Q: What is the target?

A: Bacterial GTP cyclohydrolase-2, an enzyme of riboflavin biosynthesis.

Q: Here is its sequence: MARTRCLRLRAGPRSGSGGGAVSTQRVSESELPTAWGTFRVVAYRSHDGHEHLALAMGVNDNQPTVEVPLVRVHSECLSGDVFGSRRCDCQRQLHDALAAVQAAACGVVVYLRGHEGRGIGLAAKIEAYRLQDEGFDTYEANEQLGLPAEARSFAVAADILHDLGVPSVRLITNNPFKRVELEAAGIVIAAMVPSLTDPNPHNVRYLHTKRDRMGHTLGSNLTGMTSS

And the starting minibinder: SAEEELKKYLEKKAEKFMKQFYKGAEEKKEEMKEEGSSEEEIREYEEEFKEFMEDWREGFELLKEIYLKAARNQEKRNQ

This is the structural model for those sequences.
């Protein structure tokens, strides 16, 4: 029997009492047995009507944890997450995050919906795949469809983490830009922790293509080096 | 031991990731040169990449210890 070992820590100061109108609301919760153990699953609804999940271990609302929780913010990728598409690394990243949270016994996987097709939908994503089959790279396919390079909002993830009493995280990602986005939403990133996916010849090809096109924006953005 | 086997596995995975990161950084710098980026801009990228690699290595050590601790705890339960 796996035991949850996330002992309480003193909570840091919260933001002031005017922590903004809650645009993301907790709807329901339950237990979800998985291949990586049993998670507390909490369902949320954001203002735009999308529904999201948080899968937590050793995190109890508004109670400090012994260690800074390990957190993955995962954007829905139906073809990867559910069907195991080899055109992306999504399923492996999701499973590695669940395994890492299980091993730490103190963490959360936040699963965000409405991010498919960079917010435009699943059908648009499949059309982008069709364009890639015709020789467009991922960046070119998204441009042909009028999709933004990155338009997804991660404010919902910050709302969810705040609701769970997790304002500070050890963030599971290979994408340093995710740090900037979550910090802008008010989450303290105590550490970046890698997502350990195996190299896949298909992913190596996509990584290079993403770097070639997405690298036109400078600064500290290294998104072309990770597939998330 | 199972713990030592896991450690070797994790370290091999880290080596593969680092190789890909260095390859990507070199390709990005070549791309910047072809696009006419200044030496100062390229130097700034190199410093950001160095900081990224330092953070990544620290994060990997944290993750490695999480998994090794979990493995040690599992062995104690099996004894």
């Amino acid at each position: 029997m796996a035991r949850t070992r996330c002992l309480r820590l003193r909570a840091g100061p919260r933001s002031g009492s005017g922590g903004g109108a809650v645009s993301t609301q907790r709807v329901s919760e339950s237990e979800l047995p998985t291949a990586w153990g049993t998670f507390r699953v909490v369902a949320y609804r954001s203002h735009d009507g999308h529904e999201h999940l948080a899968l937590a271990m050793g995190v109890n609302d508004n109670q400090p944890t012994v260690e800074v929780p390990l957190v993955r913010v995962h954007s829905e990728c139906l073809s990867g997450d559910v069907f195991g598409s080899r055109r992306c690394d999504c399923q492996r990243q999701l499973h590695d995050a669940l395994a890492a949270v299980q091993a730490a016994a103190c963490g959360v996987v936040v699963y965000l919906r409405g991010h498919e097709g960079r917010g435009i939908g699943l059908a648009a994503k499949i059309e982008a795949y069709r364009l890639q089959d015709e020789g467009f790279d991922t960046y070119e396919a998204n441009e042909q469809l009028g999709l933004p390079a990155e338009a997804r909002s991660f404010a919902v993830a910050a709302d969810i983490l705040h609701d769970l009493g997790v304002p500070s995280v050890r963030l599971i990602t290979n994408n340093p830009f995710k740090r900037v986005e979550l910090e802008a939403a008010g989450i303290v990133i105590a550490a970046m922790v890698p997502s350990l996916t195996d190299p896949n010849p298909h992913n190596v090809r996509y990584l290079h293509t993403k770097r070639d096109r997405m690298g036109h924006t400078l600064g500290s953005n290294l998104t072309g080096m990770t597939s998330s | 031991s199972a713990e030592e086997e896991l450690k070797k596995y994790l370290e091999k995975k880290a080596e593969k990731f680092m190789k890909q990161f260095y390859k990507g950084a070199e390709e990005k710098k070549e791309e910047m040169k072809e696009e006419g980026s200044s030496e100062e801009e390229i130097r700034e990228y190199e410093e950001e990449f160095k900081e990224f690699m330092e953070d990544w290595r620290e994060g990997f050590e944290l993750l490695k210890e999480i998994y090794l601790k979990a493995a040690r705890n599992q062995e104690k339960r099996n004894q």

Where do they meet?

A: Two binder helices lie across the target's V193 to T197 stretch and reach the helix carrying A100, A103 and A104. Swaps are always in the binder, and residues numbered above 79 are always the target's. Every structure and binding effect here is computed, not measured. Each round is compared with the template, the best design so far.

Q: Round 1 tries L10F, E31Q and F60H. L10 grazes L196, E31 has no stable contact, and F60 rests on P194 and L196. What happens?

A: The ranking holds level, so the template stays. F10 meets L196 and Q31 hydrogen-bonds to R205, while H60 loosens its hold. These effects may cancel.

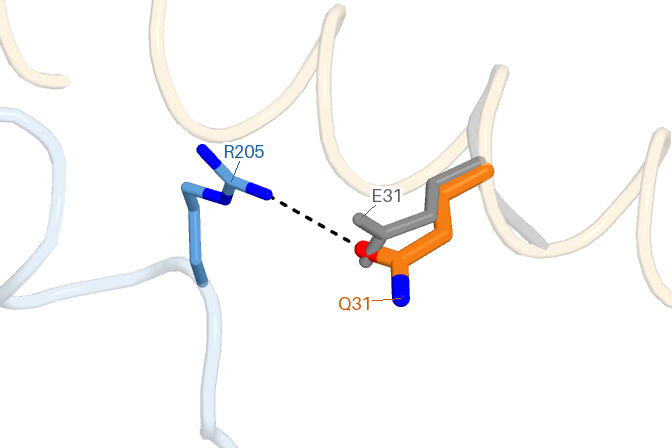
E31Q beside target R205, with the old side chain gray, the new orange and target residues blue. Dashes in these pictures mark polar contacts in a single prediction; some don't hold up in repeat predictions, and the text doesn't count them.

Q: What about G59A, L62V and A70K? G59 skims M192 to P194, L62 brushes A191 and V193, and A70 sits against A103.

A: A large predicted loss. A59 skims the same residues, V62 grazes R170, and K70 still meets A103. The contacts don't explain the drop.

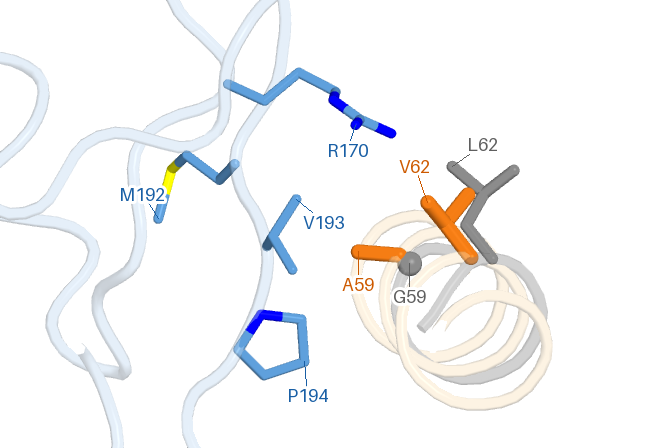
G59A and L62V near target R170 and M192 to P194.

Q: Next come F17D, Y45F and E48K. F17 lies on L196 and T197, Y45 is free of the target, and E48 grazes G219.

A: They rank about even. D17 trades packing for a hydrogen bond to the T197 backbone, and neither F45 nor K48 engages. A ring at 17 seems dispensable.

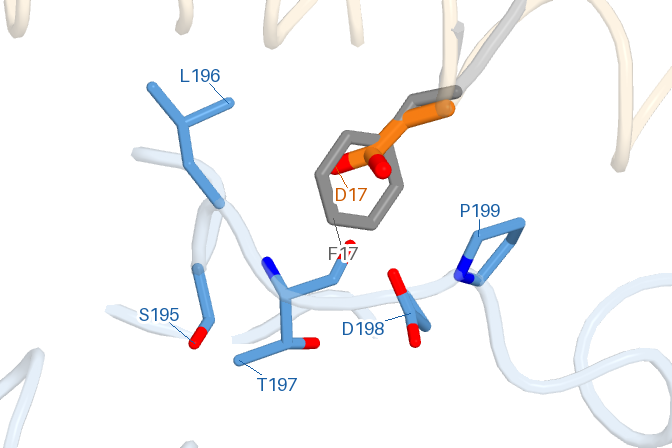
F17D beside target S195 to P199.

Q: And Q20I, Y45F and F60M? Of these, only F60 has steady partners, P194 and L196.

A: The prediction scarcely moves. I20 reaches P199 and P201, F45 brushes the helix around H208, and M60 keeps both partners. Another hydrophobic side chain can apparently serve at 60.

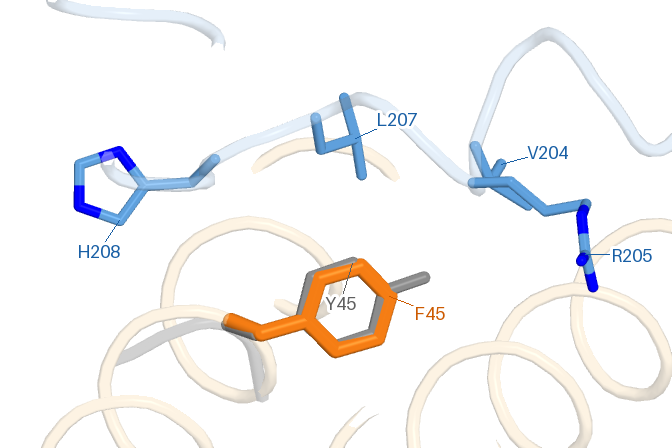
Y45F with target V204, R205, L207 and H208.

Q: Round 5 brings L10Y, E48N and G59Y. The old residues lightly touch L196, G219 and M192 to P194, respectively.

A: It ranks far worse, with no reliable placement on the target. Perhaps tyrosine cannot fit where glycine lets the helix approach closely, but no swap is isolated.

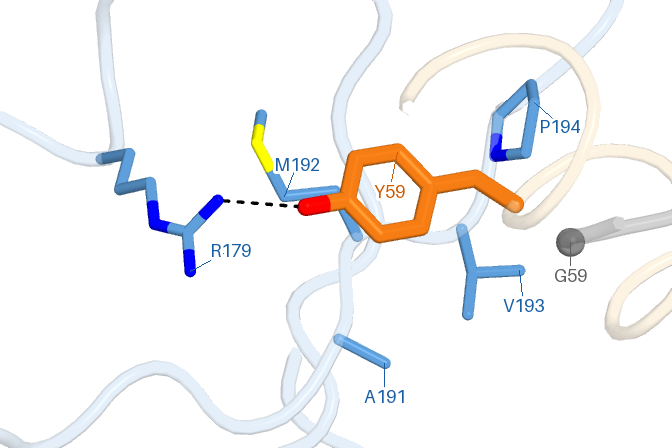
G59Y with target R179 and A191 to P194.

Q: How do K28A, Y45R and K69Y fare? K28 and Y45 lack steady partners, and K69 grazes target E67.

A: They underperform in silico. The binder shifts, A28 and Y69 sit unengaged, and R45 lands near R211, where the positive charges may repel.

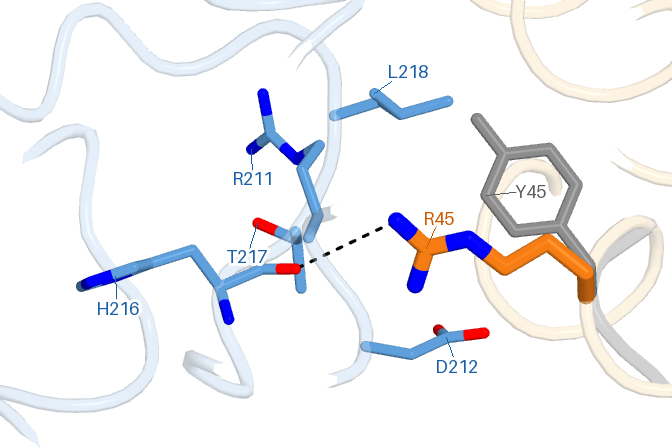
Y45R near target R211, D212 and H216.

Q: What of K16R, E41R and L63N? K16 brushes P199, E41 has no partner, and L63 nestles against V193, P194 and L196.

A: The design comes out far behind in the prediction, and its position is uncertain. Putting polar asparagine on that hydrophobic patch is a plausible cause.

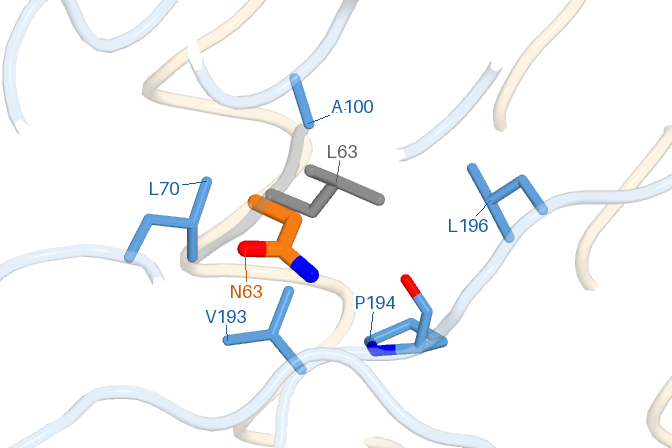
L63N laid onto the earlier pose, near target V193, P194 and L196.

Q: Round 8 has K13Y, F21V and I66F. K13 contacts L196, F21 meets M225, and I66 rests on A103 and A104.

A: A large predicted loss, leaving no trustworthy pose to inspect. Phenylalanine might crowd the two alanines, though either other swap could contribute.

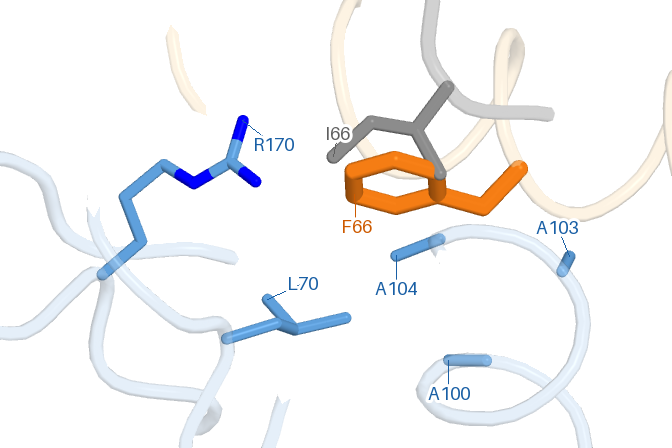
I66F among target L70, A100, A103, A104 and R170.

Q: G24F, Y45T and F49L all replace residues without stable contacts. Does that matter?

A: Hardly, as the ranking is about unchanged. In a shifted pose, F24 meets F177, M225 and T226, L49 meets P176, and T45 stays free. Added contacts evidently need not improve a design.

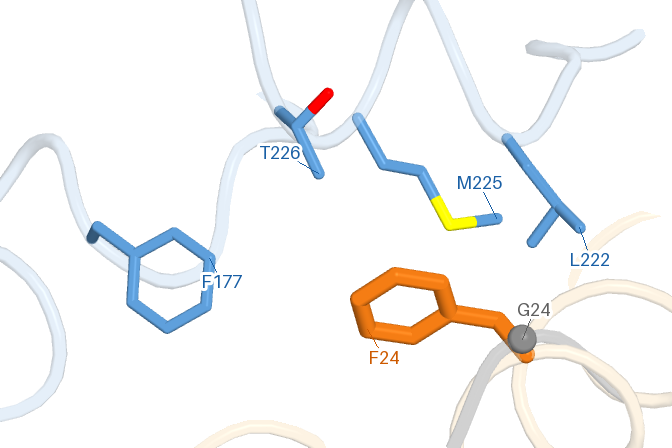
G24F with target F177, L222, M225 and T226.

Q: Then E31N, F60Y and Y67W? E31 is unengaged, F60 covers P194 and L196, and Y67 lies on A100 and A103, hydrogen-bonding to the A100 backbone.

A: These rank worse. W67 touches A99, A103 and L196 but lacks the hydrogen bond, Y60 keeps only P194, and N31 stays free. The missing bond or the reduced packing at 60 could be responsible.

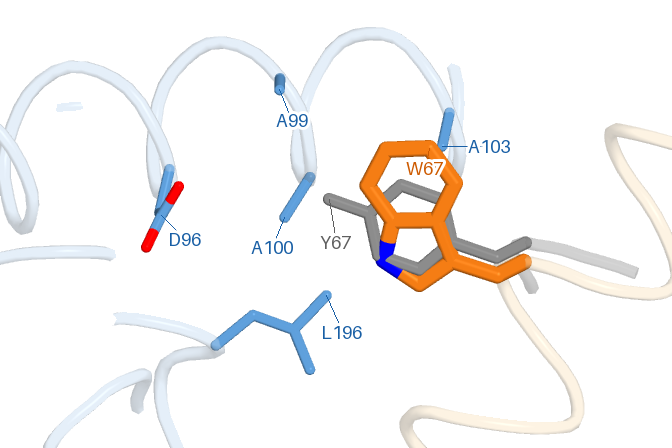
Y67W near target A99, A100, A103 and L196.

Q: Round 11 tries K28F, E48D and F52W. K28 has no steady partner, E48 grazes G219, and F52 contacts P176 and L222.

A: A predicted gain, and all three swaps enter the template. The binder resettles with F28 against R205, W52 on P176, F177 and V204, and D48 free. K16 also forms a salt bridge with D198. The added aromatic surface probably helps, since rings lie well against proline and arginine, but the credit belongs to the set.

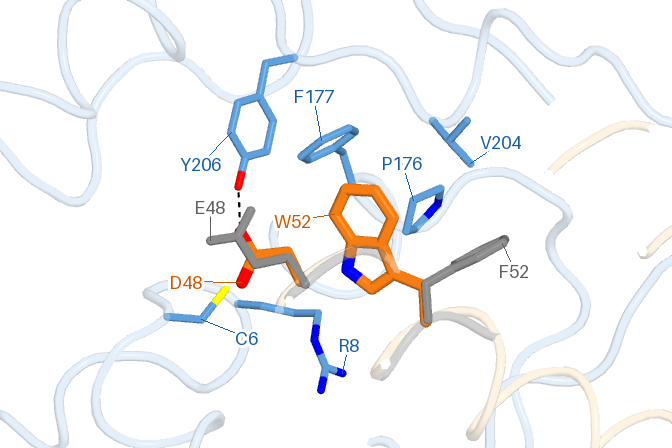
F52W and E48D, with target residues including P176, F177 and V204.

Q: On that template, what do F21L, D48K and W52F do? F21 now touches P199 to P201, N203 and V204; D48 and W52 sit as just described.

A: They tie, roughly, and are not kept. The pose moves: L21 holds only V204, K48 meets L207, and F52 covers P176, V204 and L207. Tryptophan therefore seems optional in this combination.

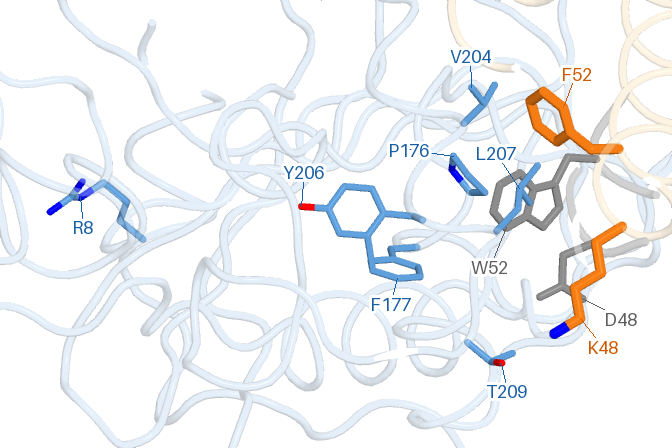
W52F and D48K near target P176, F177, V204 and L207.

Q: Next are F49V, G59N and L63P. F49 touches V204, G59 skims M192 to P194, and L63 covers V193, P194 and L196.

A: They underperform badly in silico. The binder shifts, V49 disengages, N59 makes only glancing contacts, and P63 retains just V193. Proline likely distorts the helix while removing leucine's hydrophobic bulk.

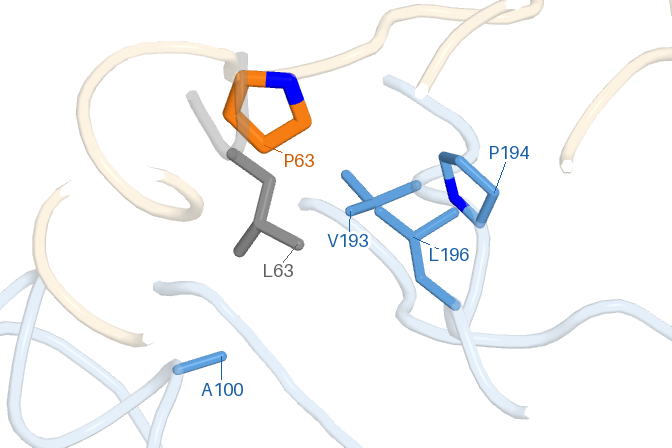
L63P with target A100, V193, P194 and L196.

Q: And Q20H, E31L and E47W? Q20 rests on P199, E31 now forms a salt bridge with R205, and E47 is free.

A: That set comes out behind in the prediction. H20 adds P201, but neither L31 nor W47 engages. Losing the charge pair may outweigh the extra packing.

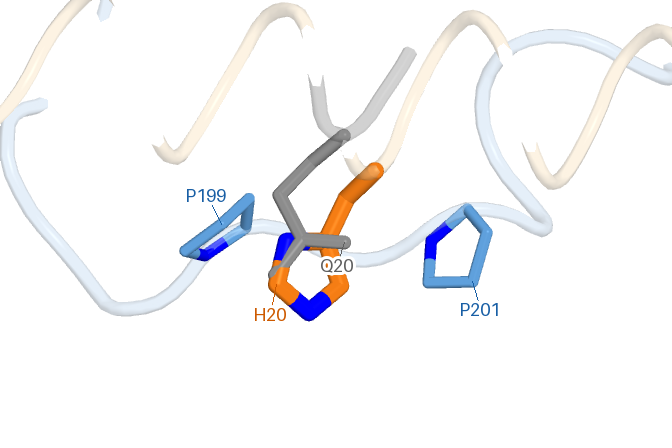
Q20H beside target P199 and P201.

Q: Round 15 combines F17S, Q20I and D55E. F17 touches N174, P194 and P199, Q20 touches P199, and D55 pairs with R179 while lying against M192.

A: It outperforms in silico and becomes the template. S17 keeps P199, I20 spans D198, P199 and P201, and E55 preserves both contacts. Y45 also settles on L207 and H208. Isoleucine plausibly suits the nonpolar proline rings, yet Q20I was part of round 4's tie, so any benefit may depend on its neighbours.

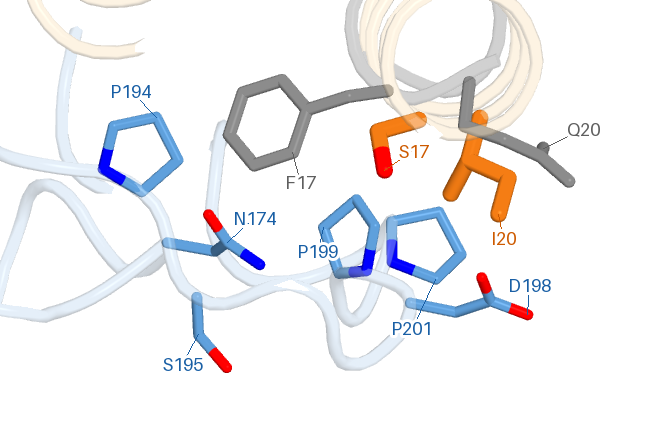
F17S and Q20I near target N174, D198, P199 and P201.

Q: What follows from K16P, F21S and F28V? K16 pairs with D198, F21 covers N174, P199 and V204, and F28 lies on R205 and H208.

A: A large predicted loss. P16 meets P199 without the salt bridge, S21 merely grazes V204, and V28 keeps both partners. A proline within the helix and the lost bulk at 21 are the likelier causes.

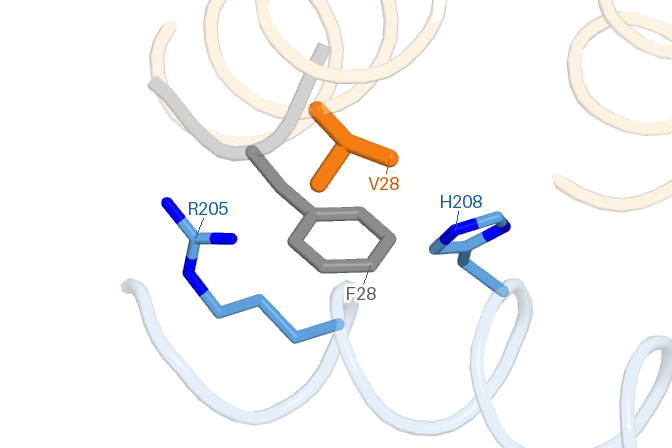
F28V beside target R205 and H208.

Q: How about I20K, F21Y and I66L? I20 spans D198, P199 and P201, F21 sits as before, and I66 contacts target L70, A103 and A104.

A: They rank far worse. K20 keeps only P199, L66 only A104, and Y21 exchanges N174 for P201. The K16 bridge to D198 also goes. Poorer packing in two separate places may add up.

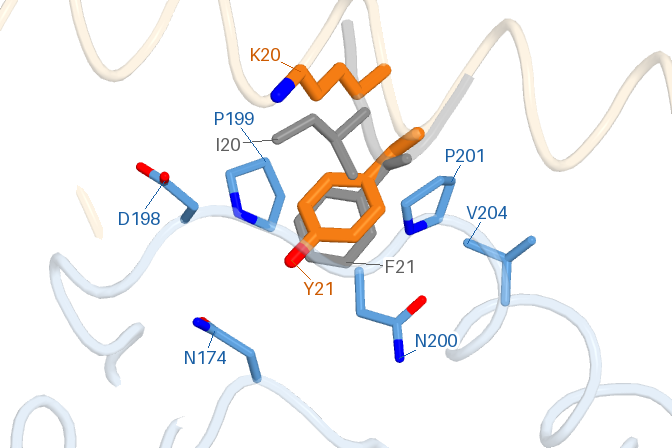
F21Y and I20K with target N174, D198 to P201 and V204.

Q: And E31R, L62I and I66H? E31 pairs with R205, L62 brushes A191 and V193, and I66 has the same partners.

A: A predicted loss. R31 faces the like-charged R205, H66 loses target L70, and I62 only skims R170 and V193. Repulsion and reduced hydrophobic contact are both plausible reasons.

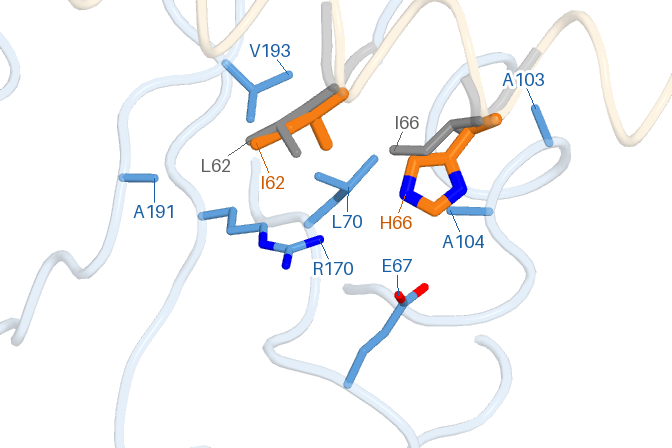
I66H and L62I near target L70, A103, A104, R170 and V193.

Q: Which design is best overall?

A: The round 15 template, carrying F17S, Q20I, K28F, E48D, F52W and D55E. It ranks far better than the start, with a confidently predicted interface.

Its sequence: SAEEELKKYLEKKAEKSMKIFYKGAEEFKEEMKEEGSSEEEIREYEEDFKEWMEEWREGFELLKEIYLKAARNQEKRNQ

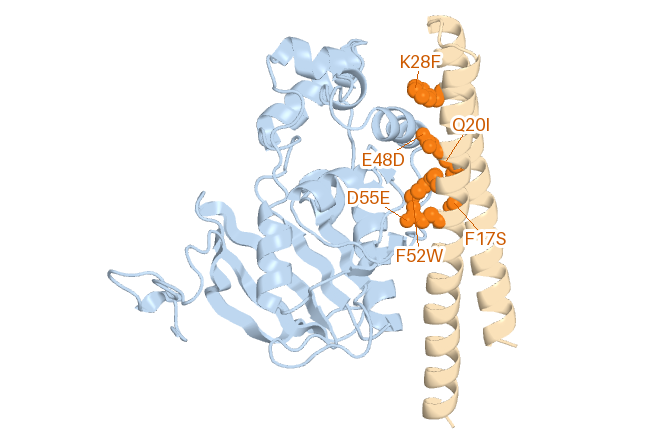
The final complex, target pale blue and binder pale orange, with side chains that differ from the start as orange spheres.

Q: So what does this target want from a binder?

A: The predictions favor a hydrophobic centre, with binder W56, F60 and L63 over target V193, P194 and L196, and glycine at 59. On one side, I66, Y67 and A70 fit the alanine-rich helix, with Y67 bonding to its backbone. On the other, I20 and F21 cover the proline-rich region around P199, while rings at 28 and 52 lie against R205 and P176. Complementary charges surround these: K13 and K16 with D198, E31 with R205, D48 with R211, and E55 with R179.

They disfavor prolines within the helices, larger residues at 59, polar ones at 21 or 63, replacements for I66, and arginine facing R205 or R211. Because the swaps come in groups, each preference remains an inference.